Side-chain replacements in a minibinder against CysA

An arginine in a loop, with phenylalanines nearby, gives this site both a charged group and flat, nonpolar surfaces. The target is CysA, the ATP-binding protein of a bacterial sulfate/thiosulfate importer.

Target sequence: MMLSLDFAKRLGQVDIVAKFDVDAKAAALYGPSGAGKSSLINMIAGLIKPDRGHIAIRGETVFDSEARINVPAHQRNVGYVFQDGRLFPHMTVRSNLHYGRRMHRLPQDQAAEDRVVALLNLGNLLTRRPGNLSGGERQRVAIGRALLMQPRILLLDEPLASLDSARKAEVLPYFERLRDESGVPLLYVSHSADEIRRMAAVVVRVADGKAFGVEDAAGLIA

Starting binder: SNPALPNLNYKIMFALLQNADKSLEEIVKKLKKLAKEAKEEHKGKMITQELYDKIIKILDDALAKAKNIDELFALVSTRMMDQVLEN

Predicted structure:
Amino acid sequence: MMLSLDFAKRLGQVDIVAKFDVDAKAAALYGPSGAGKSSLINMIAGLIKPDRGHIAIRGETVFDSEARINVPAHQRNVGYVFQDGRLFPHMTVRSNLHYGRRMHRLPQDQAAEDRVVALLNLGNLLTRRPGNLSGGERQRVAIGRALLMQPRILLLDEPLASLDSARKAEVLPYFERLRDESGVPLLYVSHSADEIRRMAAVVVRVADGKAFGVEDAAGLIA
Amino acid sequence: SNPALPNLNYKIMFALLQNADKSLEEIVKKLKKLAKEAKEEHKGKMITQELYDKIIKILDDALAKAKNIDELFALVSTRMMDQVLEN
């Protein structure tokens, strides 16, 4: 089981509620900007604590209000890819890739680095700083940073929204390789039905903070 | 060891990355809110008043010195990591 959610949170005037189970290599959250998608994935990641309920990632319970379980965000082993591939600008690509291991006081892992570099074609970028990268190159590095910690799940938050058409075409094949070859399940968050049909097997619609039910992504209509 | 500080650092780094399009003042305000919430979550036992004050000083000094978002990232990320590794 990739993800099992049954939780609720009041955020200001909006109730955020999710109740669904998905088991797929790639699943999606679909909805317009402001529908609550980012709040939902922030609760999965442990960045926001739900008021009540249950969250399990790959069979491990990370939140349960009745059992008093709330795994801290830094210990959930979730990879997060930001909308614009944002990297730490004062660090090289290589230093960005290893940030998570350094934070957890883990030794560098050359074998894991080599696999990520090969998967995402990062070899020529390692000594560069983010300011010298295209948007597509930044996204590939951001994916690599997330993968280097060998996460249980990847959360891709509007990963193509800030890219022009040329950079989308550059990056999209790497997202497909990630889905097909990495062994890490993806939750692809987008307002684009076209992207979701291409990337995901199943989709959950998000409207007014509500996320219920699982649909076949191939039939998704805007 | 103090698991609250690594978790707070993670949230601060996440907030920097997520809010990079905002003014420096808005970003620092959000980071201070995270520090306050982390202190309150454990009633001052994990993030003590002393540690909280150090974190607020890091954020204030970074805001005063940084000329742009890149400098704010560098100052906050480096100094917060130093706190995590020291504790």

The 87-residue binder met the target mainly through its first and fourth helices. All structures and binding effects here are computed estimates that await experimental confirmation. Each mutant was made from, and compared with, the best design so far, called the reference. Replaced residues belong to the binder, and their contact partners to the target.

1. Leu17→Phe changed a first-helix residue lying against target Phe82, Arg86, Leu87 and Phe88. The binder ended up with better predicted binding, and this mutant became the reference. Phe17 kept those partners and reached Arg145, suggesting that the larger ring filled the site more fully.

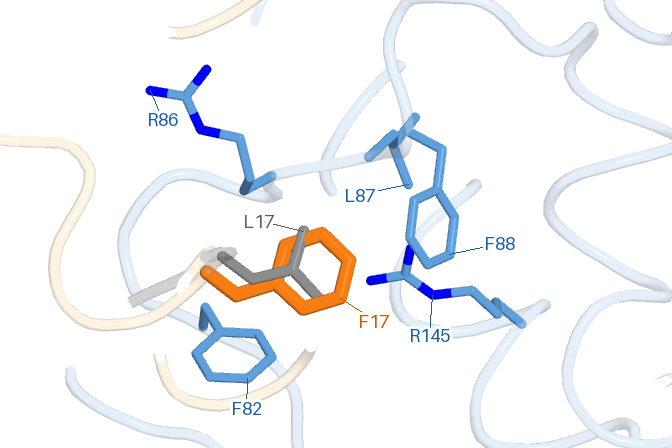
Leu17→Phe, with the old side chain gray, the new one orange, and target Phe82, Arg86, Leu87, Phe88 and Arg145 blue. The close-ups each come from a single predicted structure, whose polar contacts are dashed; some don't hold up in repeat predictions, and the text doesn't count them.

2. Consider Phe14→Met/Phe17→Gln/Ala20→Tyr. Phe14, in the first helix, had touched Leu47, Tyr80 and Phe82; Phe17 occupied the Arg86 patch; and loop residue Ala20 grazed Arg86. Predicted binding improved, and all three replacements were carried forward. Met14 kept the same partners, Gln17 traded some packing for hydrogen bonds with Arg86, and Tyr20 rested on that arginine. Closer engagement of Arg86 may explain the joint gain.

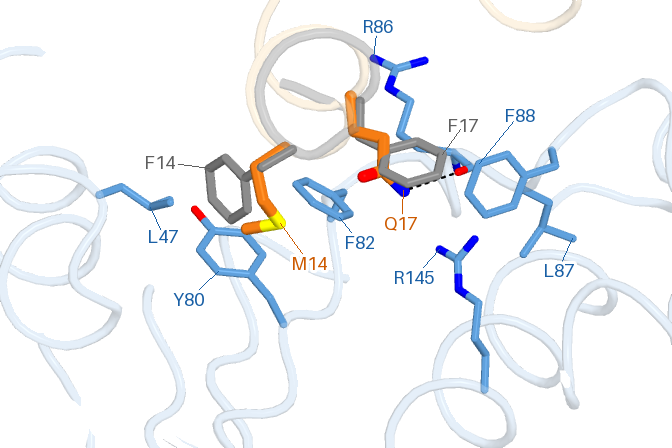
Phe17→Gln and Phe14→Met among target Leu47, Tyr80, Phe82 and Arg86.

3. Ser77→Asn altered a fourth-helix contact with Phe88. This form was predicted to grip about as tightly as the reference and was not kept. Asn77 hydrogen-bonded to His90 and Tyr99, but binder Thr78 lost its bond to His90 and binder Met13 left Phe88, so gains and losses probably cancelled.

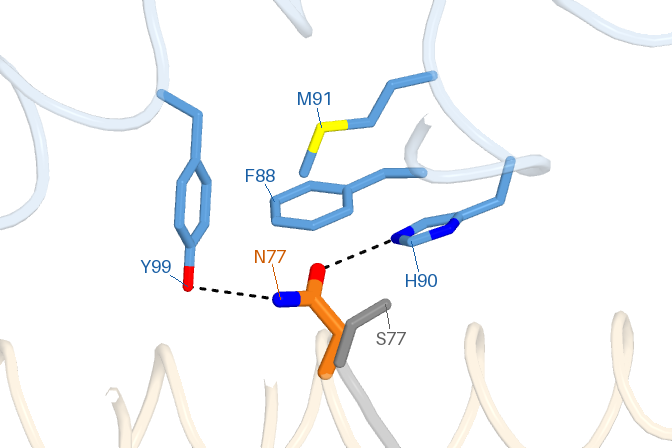
Ser77→Asn beside target Phe88, His90, Met91 and Tyr99.

4. Asn9→Thr/Gln17→Ile/Phe73→Asn replaced hydrogen-bond partners of Tyr99 and Arg86, along with a fourth-helix ring on Phe88 and Pro89. Predicted binding was sharply down against the reference. Those hydrogen bonds vanished and Asn73 retained only Pro89, although Ile17 reached Phe88. Any of the losses could have contributed.

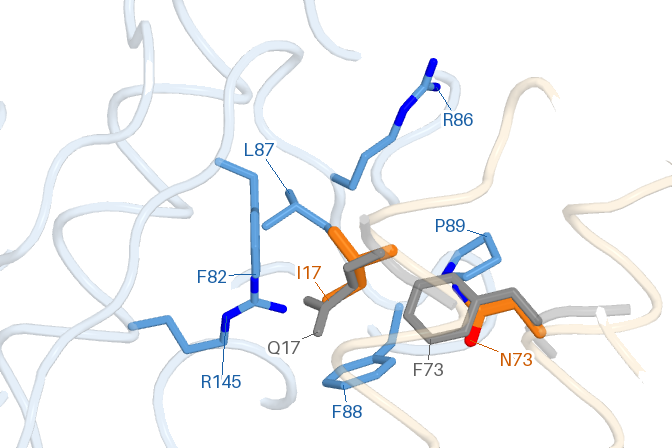
Gln17→Ile and Phe73→Asn near target Phe82, Arg86, Phe88 and Pro89.

5. Tyr20→Ala removed the ring resting on Arg86. If tested, this mutant would be expected to come out behind the reference. Ala20 still touched the arginine, but binder Gln17 lost its hydrogen bonds to it. Tyrosine's broad face may hold the flexible arginine in a useful position.

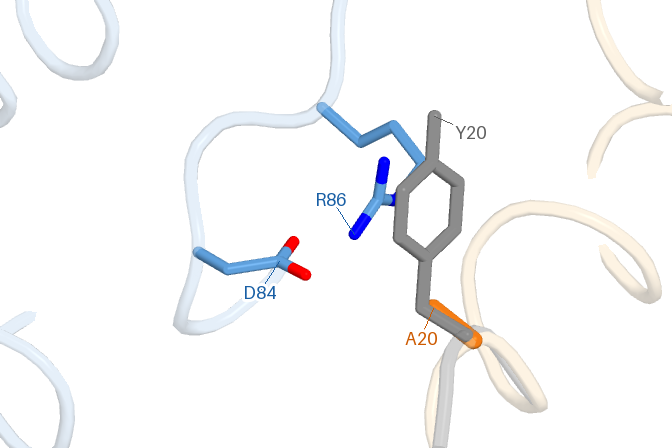
Tyr20→Ala with target Asp84 and Arg86.

6. Ala74→Ile enlarged a fourth-helix residue against His90. Under this replacement, the modelled interface became weaker. Ile74 added contact with Pro89, while the backbone of binder Gln17 lost its bond to Arg86. The branched side chain may have nudged the binder out of position.

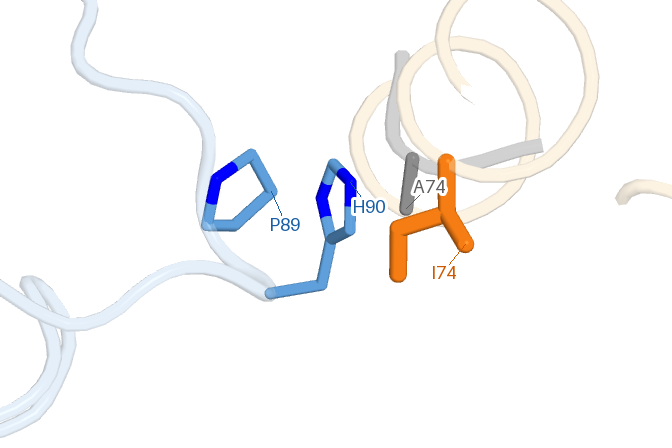
Ala74→Ile beside target Pro89 and His90.

7. Gln17→Phe/Tyr20→Ala/Phe73→Val changed the glutamine and tyrosine at Arg86 and the ring on Phe88 and Pro89. The binder ended up with about the same predicted affinity, so the reference stayed. Phe17 regained Leu87 and Phe88, while Val73 touched only Pro89. Since Tyr20→Ala alone had been unfavorable, the other replacements apparently compensated.

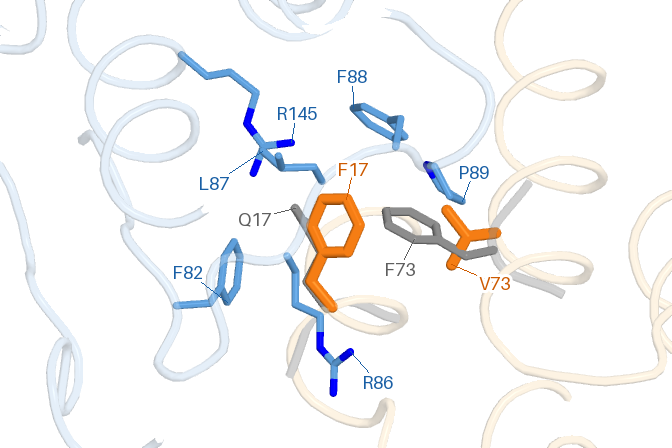
Gln17→Phe and Phe73→Val among target Phe82, Arg86, Leu87, Phe88 and Pro89.

8. Consider Asn7→Gln/Met13→Val/Ser77→Asn. In the first helix, Asn7 had hydrogen-bonded to Ala73 and His74, and Met13 shared Phe88 with binder Ser77. The combination left predicted binding about level and was set aside. Gln7 lost the hydrogen bonds, Val13 kept Phe88, and Asn77 bonded to His90 and Tyr99, perhaps balancing the loss.

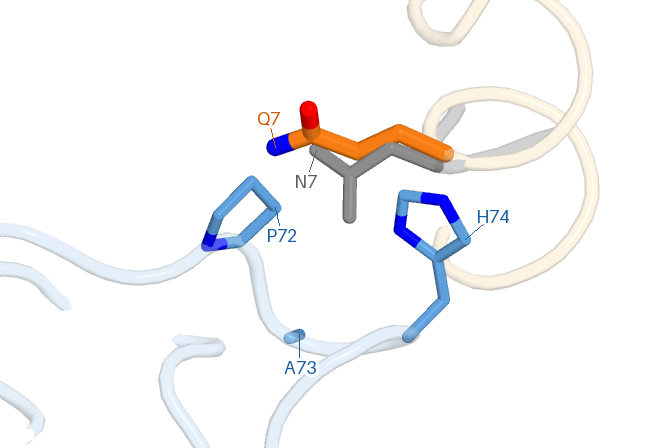
Asn7→Gln with target Pro72, Ala73 and His74.

9. Pro3→Leu/Tyr10→Val/Phe73→Met replaced a proline grazing His74, a first-helix tyrosine against Leu47, Ala73 and His74, and the ring on Phe88 and Pro89. This form was predicted to grip far less tightly. Leu3 remained peripheral and Met73 kept its partners, but Val10 reached only His74. Losing the tyrosine ring was a plausible cause, though it was not isolated.

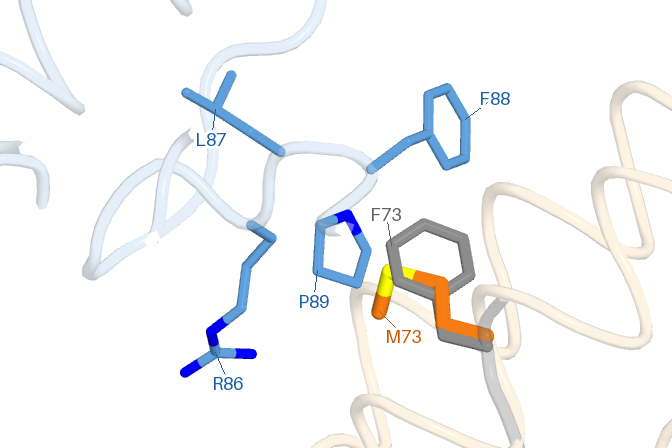
Phe73→Met near target Arg86, Leu87, Phe88 and Pro89.

10. Phe73→Val alone shortened the side chain on Phe88 and Pro89. Predicted binding was essentially flat against the reference, which was retained. Valine reached the same partners, and binder Ser77 gained a hydrogen bond to His90, so a ring seemed unnecessary here.

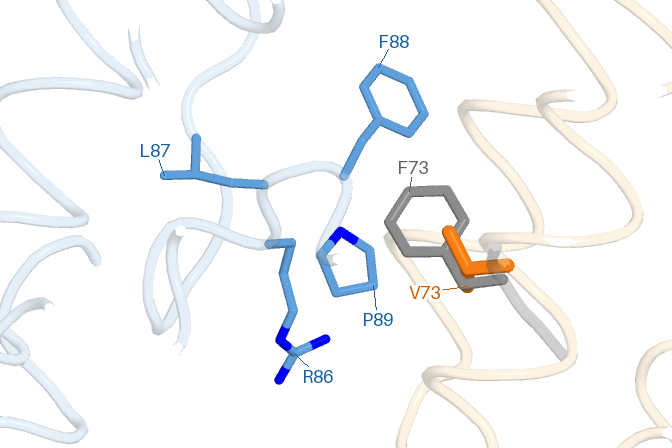
Phe73→Val near target Arg86, Leu87, Phe88 and Pro89.

11. Tyr10→Phe took the hydroxyl off the ring touching Leu47, Ala73 and His74. In a test, it would be expected to finish about level with the reference, and it was not adopted. Phe10 preserved those contacts, implying that the hydroxyl contributed little.

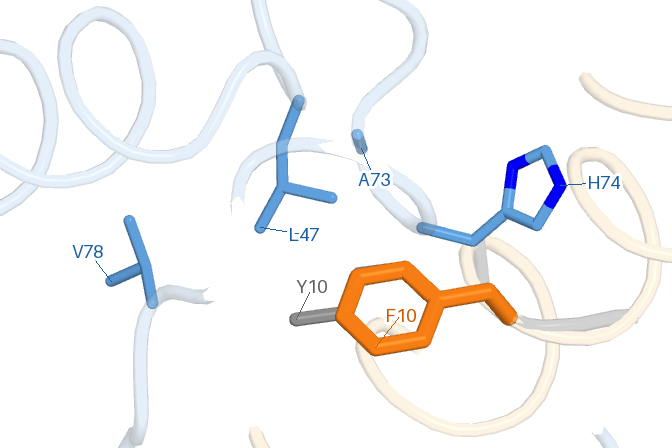
Tyr10→Phe among target Leu47, Ala73, His74 and Val78.

12. Phe73→Tyr/Leu85→Val/Asn87→Met altered the ring on Phe88 and Pro89 and the binder's C-terminal end, where the Leu85 backbone bonded to Arg105 and Asn87 brushed it. Under these replacements, the computed interface weakened. The terminal contacts persisted, while Tyr73 hydrogen-bonded to the Arg86 backbone and binder Gln17 ceased to. The new hydroxyl may have competed with the glutamine.

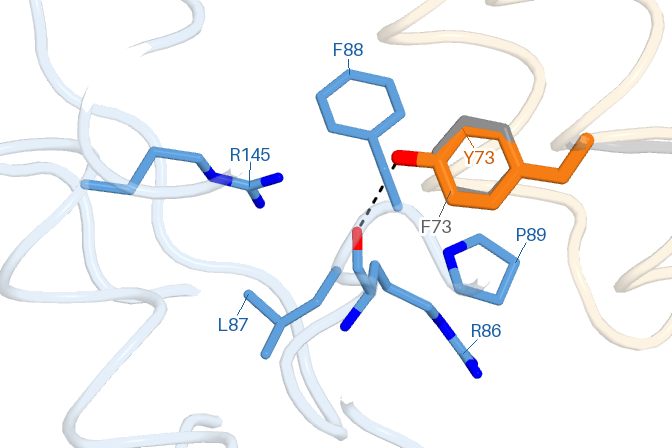
Phe73→Tyr with target Arg86, Leu87, Phe88, Pro89 and Arg145.

13. Thr78→His replaced a fourth-helix residue hydrogen-bonded to His90. The binder ended up with much the same predicted binding, leaving the reference in place. His78 only skimmed His90, and binder Met81 gained contact with Met91. The lost bond was probably either minor or compensated.

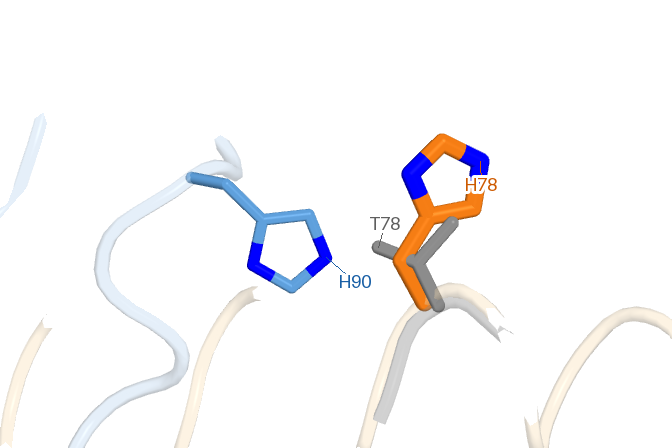
Thr78→His beside target His90.

14. Consider Pro6→Ile/Met14→Phe/Gln17→Met, all in the first helix. Pro6 had grazed His74, Met14 lay on Leu47, Tyr80 and Phe82, and Gln17 bonded to Arg86. Predicted binding hardly moved, and the reference stood. Ile6 settled against His74 and Met103, Phe14 kept the same partners, and Met17 reached Phe88 and Arg145. Added packing may have offset the lost Arg86 hydrogen bonds.

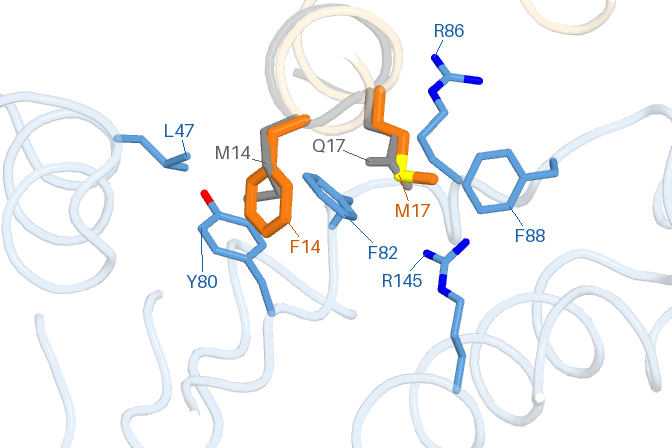
Gln17→Met and Met14→Phe among target Leu47, Tyr80, Phe82, Arg86 and Phe88.

15. Pro6→Ile/Gln17→Phe/Phe73→Val changed the light contact with His74, the glutamine bonded to Arg86, and the ring on Phe88 and Pro89. This form was predicted to grip more tightly and became the reference. Ile6 met His74 and Met103, and binder Asn9 and Tyr10 also reached Met103. Phe17 covered Phe82, Arg86, Leu87, Phe88 and Arg145 while its backbone bonded to Arg86. Since Phe73→Val alone had been neutral, Ile6 and Phe17 were likelier contributors, though their shares were unresolved.

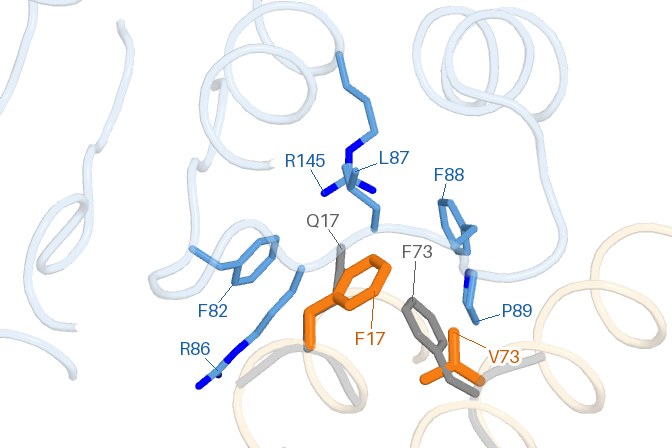
Gln17→Phe and Phe73→Val with target Phe82, Arg86, Phe88, Pro89 and Arg145.

16. Tyr10→Thr/Phe17→Asp/Met81→Thr replaced the ring on Ala73, His74 and Met103, the ring in the Arg86 patch, and a fourth-helix methionine on Tyr99, Arg102 and Met103. Predicted binding was far down against the reference. Thr10 kept only His74, Thr81 lost Arg102 while bonding to Tyr99, and Asp17 touched only Phe82, forming no salt bridge with the nearby arginines. Together, these short polar side chains probably sacrificed too much packing.

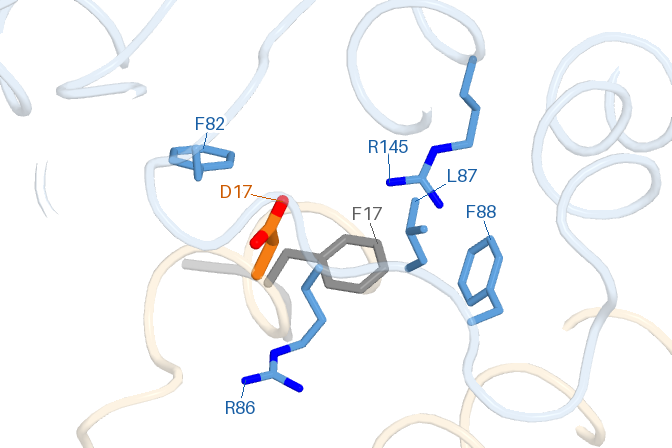
Phe17→Asp among target Phe82, Arg86, Leu87, Phe88 and Arg145.

The best design overall was mutant 15, predicted to bind far better than the start through a confidently modelled interface. Relative to the start, it carried Pro6→Ile/Phe14→Met/Leu17→Phe/Ala20→Tyr/Phe73→Val.

Final binder: SNPALINLNYKIMMALFQNYDKSLEEIVKKLKKLAKEAKEEHKGKMITQELYDKIIKILDDALAKAKNIDELVALVSTRMMDQVLEN

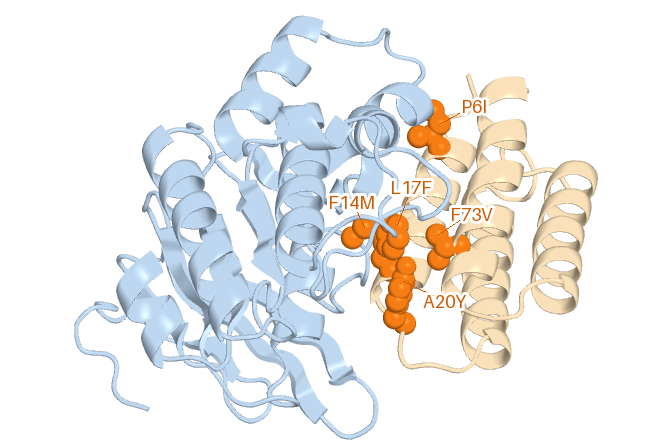
The final complex, with the target pale blue, the binder pale orange, and side chains that differ from the start as orange spheres.

The predictions favored broad packing around target Arg86, supplied by phenylalanine at binder position 17 and tyrosine at 20; a hydrogen-bonding glutamine at 17 was also workable. Elsewhere on the binder, they favored an aromatic ring at 10, with or without a hydroxyl, and alanine over isoleucine at 74. Phenylalanine or valine served at 73. The best design also placed nonpolar side chains at 6, 14 and 81, against target His74, Tyr80 and Met103 respectively, although none was varied alone.

The predictions argued against removing the ring at 20, adding bulk at 74, and combinations that put short or small polar residues at 10, 17, 73 or 81 at the expense of packing. Extra hydrogen bonds from position 77 brought no computed gain, a reminder to weigh each new contact against those it displaces.